# Designing a minibinder for a FecR C-terminal domain-containing protein

The target was a bacterial FecR C-terminal domain-containing protein.

Target sequence: MEYISWKDGYMQLNKATLTDVLKKIGRYYNIEFNYDAALNLQDQTCSGKLFLSDNLNDVLESFSKMTFLEYITMNDGVIYIDRPGKL

Starting binder sequence: SESREGRALRSQRAAKRTMWELARMAIRMRRKIEQGITDEEMEEAFGRMRALIEEAEAAGLLSEEDLRRVREMRRELVRHLRREAREWRRANQ

Structure prediction before any mutation:
Amino acid sequence: MEYISWKDGYMQLNKATLTDVLKKIGRYYNIEFNYDAALNLQDQTCSGKLFLSDNLNDVLESFSKMTFLEYITMNDGVIYIDRPGKL
Amino acid sequence: SESREGRALRSQRAAKRTMWELARMAIRMRRKIEQGITDEEMEEAFGRMRALIEEAEAAGLLSEEDLRRVREMRRELVRHLRREAREWRRANQ
């Protein structure tokens, strides 16, 4: 079953789409994500526990490790997402 | 004739694409910083970011407001990347 639920300071993710997870993170921290639709994040999922703290960077690092997405935070409250290509 | 709403939407789309491209460049620079980027390489990359904005401006799709937002984003990214490069050098002396 695909869902996201809140429990005891974390989000429980069960094949949750990456766009849904980003929406929930964005609402919780009042931030906006910007990324290319060509990444097809709506077709990708992740599972696990994502612990939410008062340090947004810790949350983003955990999500990045879970999904292999990269990000940059900007002072205007927007976070830019990309998937690394070849080096 | 295109409506005011249509012009604003077109500008917003162009600005979002430009900002994403700048962020993409910055993400890739961060990886090079972690590998020991030279000052020359870093300044060249900052120049490429500026050139990207100049190309978007020349295309005529960005409103003045959206162009200001895009330019401010580049300035912020440059500050961030310079700070990260200084921190990396300190940690690896």

All the structures and binding effects that follow were predicted by computer, and none were measured.

## Binder helices 1 and 3

We begin with R30->L + R79->F, compared with the starting design: predicted binding was worse. These substitutions replaced arginines in binder helices 1 and 3 with hydrophobic side chains. Neither the start nor the variant could be placed on the target with confidence, so there were no contacts to explain the drop.

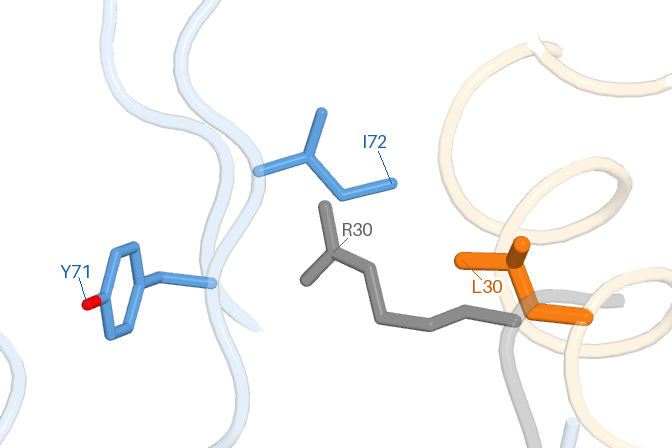
R30->L near target Y71 and I72, with the old side chain in gray, the new one in orange and target residues in blue. These views use one predicted model apiece and draw its polar contacts as dashes; only those that persist from model to model count as bonds in the text.

Introduced into helix 3, M73->V gave a lower predicted affinity. Valine is shorter than methionine and less comfortable in a helix, but with the binding mode still unresolved, the cause was unclear. The start remained the working design.

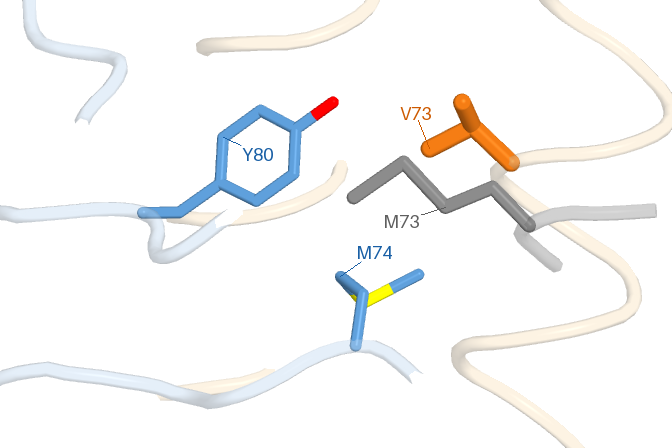
M73->V with target M74 and Y80.

The calculation placed M19->K above the start, and this variant became the working design. For the first time the binder settled into a well-defined position, with its new helix 1 lysine lying against target Y80. Lysine can rest its hydrocarbon stem on an aromatic ring while keeping its charged tip in water, which may have suited this spot.

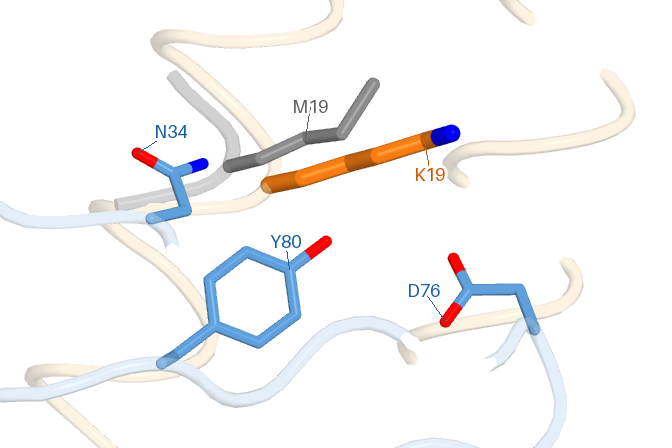
M19->K with target N34, D76 and Y80.

With R24->I applied, predicted binding was greatly reduced. Binder R24 had packed against target D82 and formed a salt bridge with it. Isoleucine offers an aspartate no charge to pair with, which probably explains why the model no longer found a dependable arrangement.

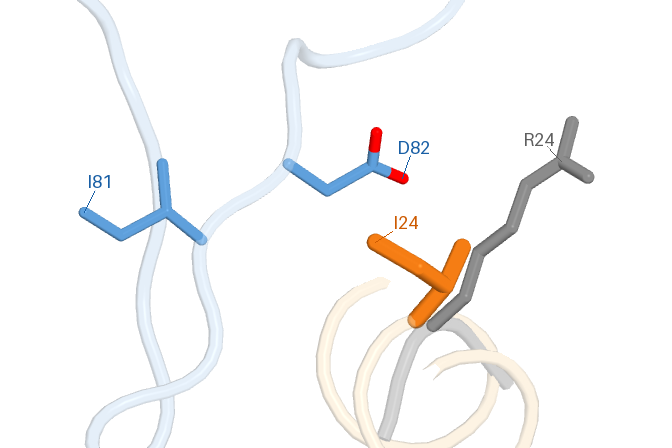
R24->I, overlaid on the earlier design's pose, with target I81 and D82.

Relative to the working design, E76->Q was predicted to bind worse. Binder E76, in helix 3, had touched target M74 and N75 and hydrogen-bonded to both the side chain and the backbone of N75. Glutamine kept only the contact with M74. It is about the same size as glutamate, so the charged carboxylate, a stronger hydrogen-bond acceptor, was likely what mattered.

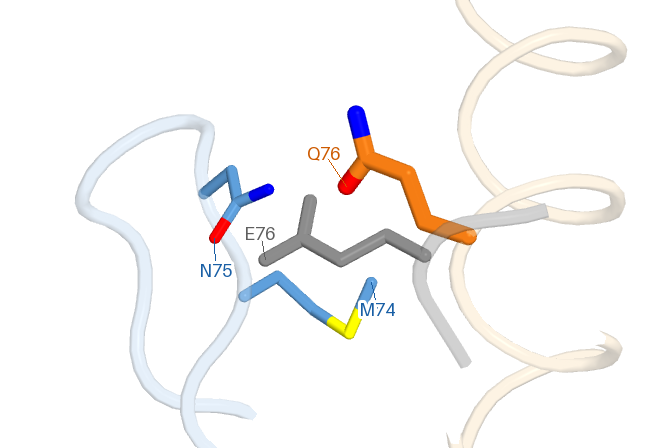
E76->Q with target M74 and N75.

## Helix 1 and the target surface from Y71 to D82

For K19->F, the prediction came out far worse than for the working design. Binder K19 had rested on target Y80, and with phenylalanine the complex lost its defined arrangement. You might expect one aromatic ring to welcome another, but hydrophobic surface alone did not seem to be enough here.

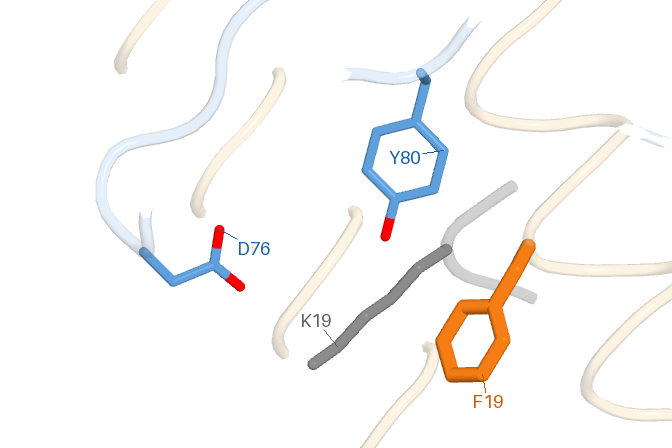
K19->F with target D76 and Y80.

Introduced together, A23->I + R24->N sharply lowered the predicted affinity. Binder A23 had sat against target Y80, and binder R24 had paired with target D82; the variant could not be reliably positioned. Crowding by isoleucine and the loss of the salt bridge were both plausible causes, and this pair could not separate them.

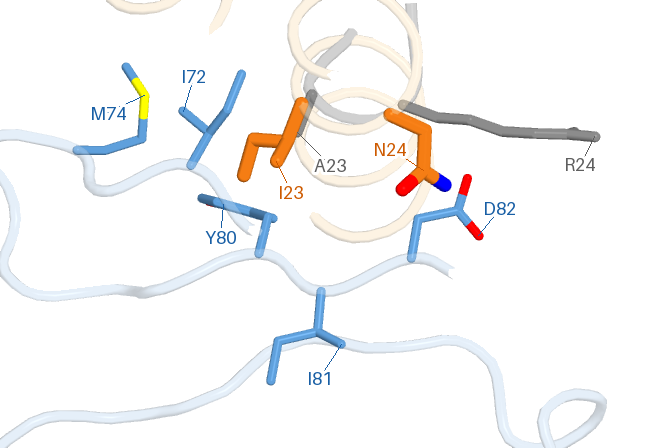
A23->I + R24->N, overlaid on the earlier design's pose, with target I72, M74, Y80, I81 and D82.

Modelling put A23->V + R30->L far below the working design, again with no settled placement. Valine added bulk where binder A23 met target Y80. Leucine removed the arginine that had packed on target I72 and hydrogen-bonded to the backbone of target Y71. Either change, or their combination, could have been responsible.

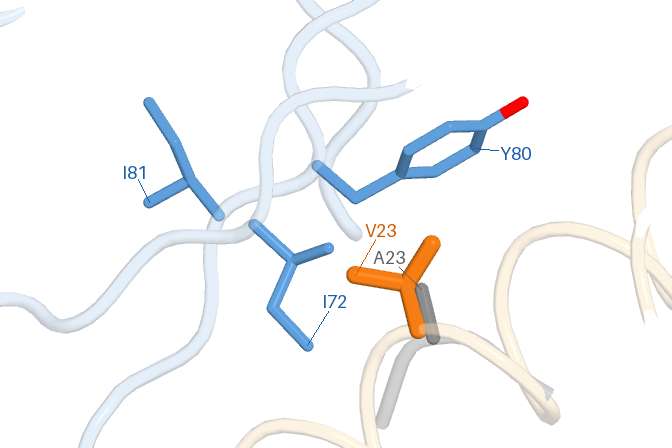
A23->V, overlaid on the earlier design's pose, with target I72, Y80 and I81.

With K19->L in place, binding was expected to be much weaker. The binder lost its defined position, including the lysine's contact with target Y80. Methionine, phenylalanine and leucine had now all left the complex uncertain, which suggested that the charged end of lysine contributed. Target D76 lay nearby, although no salt bridge to it was identified.

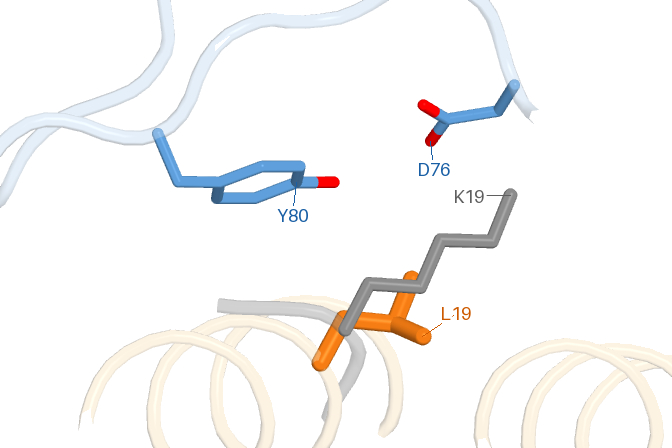
K19->L with target D76 and Y80.

Against the working design, A23->Y was predicted to bind far worse. Binder A23 had fitted against target Y80 with just a methyl group, and tyrosine left the binding mode unresolved. Because this substitution came alone, it offered the clearest hint that the site had little room for a large side chain.

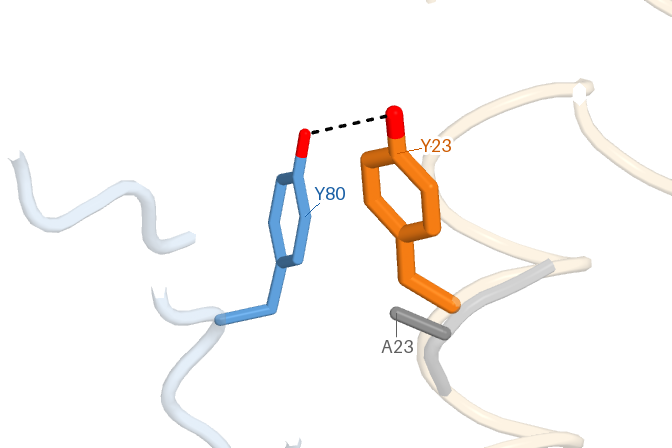
A23->Y with target Y80.

For R30->K, the computed result was worse than the working design. Binder R30 had reached the backbone of target Y71 and leaned on target I72, whereas lysine only grazed them. The positive charge was conserved, so the loss in this setting probably reflected arginine's longer reach and its broad hydrogen-bonding head.

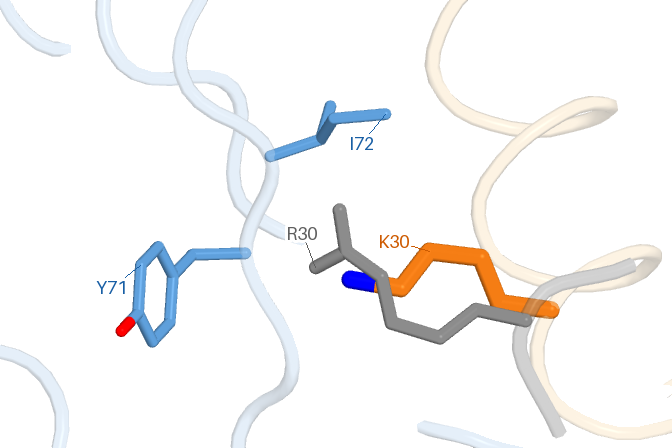
R30->K with target Y71 and I72.

## Helix 3 and target residues T73 to N75

Introduced into the binder, H80->R improved the predicted affinity and was carried forward alongside K19. The histidine had made no lasting contact with the target. Arginine hydrogen-bonded to the backbone of target T73 and packed against target M74, presumably because it was long enough to reach that strand. The gain came even though binder E76 lost its hydrogen bond to the backbone of target N75.

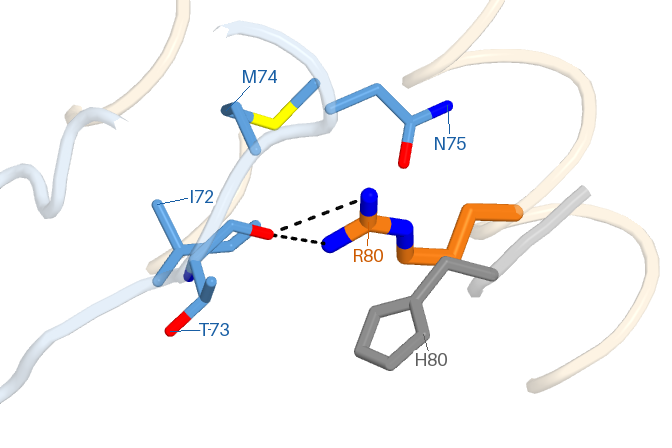
H80->R with target I72, T73, M74 and N75.

The calculation ranked E76->N far below this new working design. Binder E76 had still been packing on target M74 and hydrogen-bonding to target N75, and asparagine hardly reached either. Taken with the earlier glutamine, this suggested that the position benefited from both the charge and the length of glutamate.

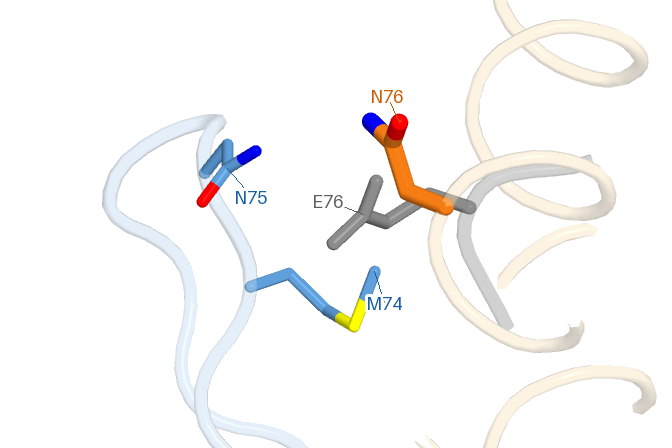
E76->N with target M74 and N75.

## Along the length of helix 1

With K16->Y + A23->V applied, predicted binding was reduced. Binder K16 had packed on target N34, with a backbone hydrogen bond between them; tyrosine instead touched and hydrogen-bonded to target D36. Valine kept the contact of binder position 23 with target Y80, so a modestly larger residue could be accommodated there.

Other contacts shifted as well. Binder W20 gained packing on target D82, while binder R30 gained a salt bridge with target E61 and packing on target Y71. However, binder R17 lost its salt bridge with target D36, binder K19 left target Y80, and binder W20 lost its hydrogen bond to the backbone of target I81. The new contacts apparently did not repay the losses, and neither substitution could be blamed alone.

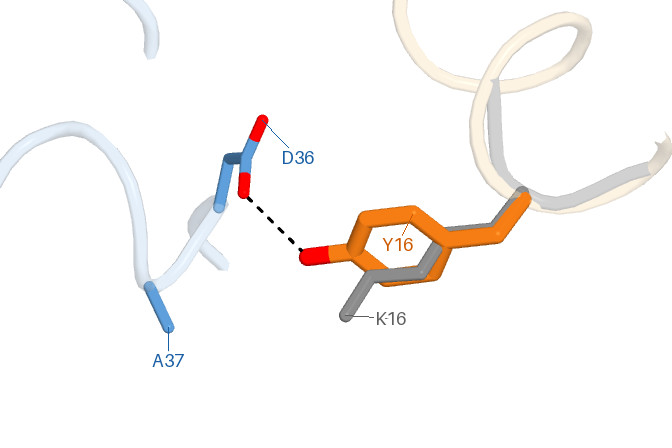
K16->Y, with the old binder overlaid on the new pose, beside target D36 and A37.

Relative to the working design, W20->V + R80->L was expected to bind far worse. Binder W20 had spread across target N34, Y35, D36 and Y80 and hydrogen-bonded to the backbone of I81. Binder R80 had engaged target T73 and M74. Valine cannot cover a tryptophan's area, and neither new side chain can form hydrogen bonds. The complex became uncertain, though each substitution's share was unknown.

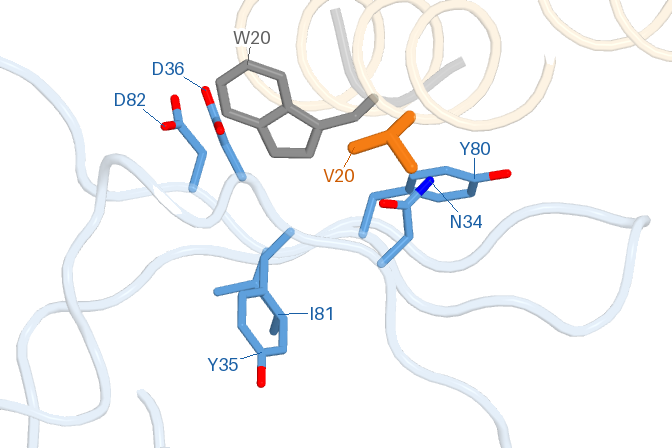
W20->V, overlaid on the earlier design's pose, with target N34, Y35, D36, Y80, I81 and D82.

For R13->P + E21->Q, the prediction was better, and both substitutions entered the working design. Neither position held a persistent target contact before or after. Further along the helix, binder R28 began packing on target G85 and K86 and hydrogen-bonding to the backbone of K86. Proline may have altered the helix, or removing the glutamate's charge may have freed R28, but the contacts did not establish either explanation.

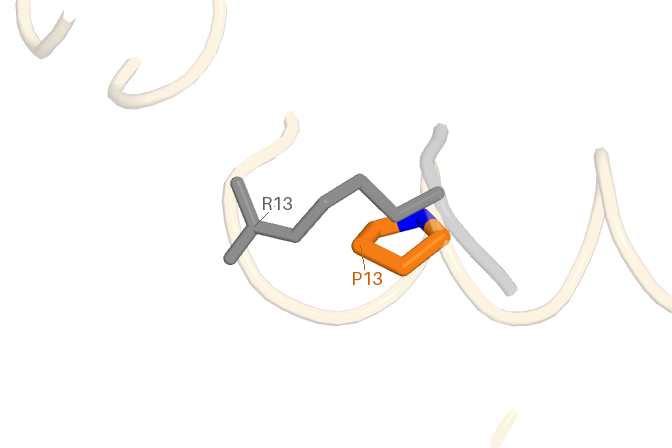
R13->P, with no target residue close enough to be drawn.

Introduced as a pair, R30->Q + E55->A gave a much lower predicted affinity. Binder R30 had been hydrogen-bonded to the backbone of target Y71, while binder E55, in helix 2, had no regular contact with the target. The variant had no trustworthy placement, so we could not tell whether the cause lay at the interface or within the binder.

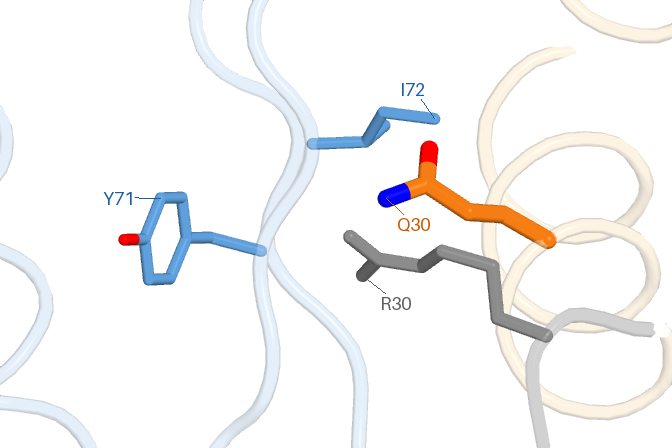
R30->Q, overlaid on the earlier design's pose, with target Y71 and I72.

Modelling placed T18->V + R30->Q above the working design, and both substitutions were kept. Binder position 18 made no sustained target contact with either residue. Glutamine at 30 gave up the hydrogen bond to target Y71 and only brushed target I72. Elsewhere, binder R24 gained a salt bridge with target D36, and binder E76 recovered its hydrogen bond to the backbone of target N75.

So the same R30->Q appeared in variants with opposite outcomes. Its partner evidently mattered, and arginine at 30 was dispensable in this combination, but neither substitution had been tested alone.

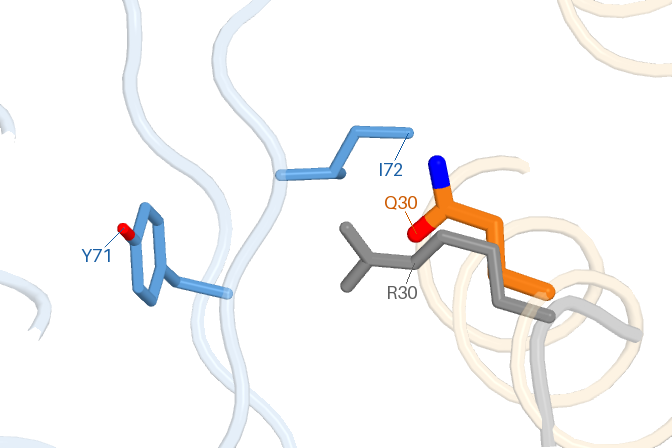
R30->Q with target Y71 and I72.

## The interface as a whole

The best design overall carried R13->P + T18->V + M19->K + E21->Q + R30->Q + H80->R. It was predicted to bind far better than the start, with a confidently modelled interface.

Final binder sequence: SESREGRALRSQPAAKRVKWQLARMAIRMQRKIEQGITDEEMEEAFGRMRALIEEAEAAGLLSEEDLRRVREMRRELVRRLRREAREWRRANQ

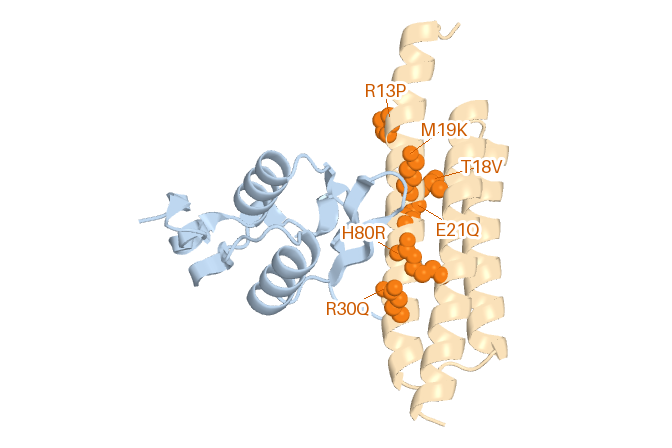
The whole final complex, with the target in pale blue, the binder in pale orange and the side chains that differ from the start as orange spheres.

So what did this target want? On binder helix 1, the predictions favored lysine at 19 and a small residue at 23, both against target Y80, and arginine at 24, paired with target D36 and D82. Binder K16 on target N34 and the broad ring of W20 across target N34 to D36 also belonged to the favored interface, though they were only changed in pairs.

On binder helix 3, the predictions favored glutamate at 76 for hydrogen bonds to target N75, and arginine at 80 to reach the backbone of target T73. Binder M73 lay on target M74 and Y80, where its long, flexible side chain seemed worth keeping.

Other binder residues supported the modelled interface without being tested. I27 packed on target E70 to I72, M29 on target L87, and L77 on target M74. R28 and R31 formed salt bridges with target D82 and E70, respectively.

The predictions argued against hydrophobic residues at binder position 19, large ones at 23, removing the positive charge at 24, and neutral amides at 76. Position 30 depended on its context. Overall, they favored close packing around target M74 and Y80, bordered by long, charged side chains that could reach the target's acidic residues and exposed backbone.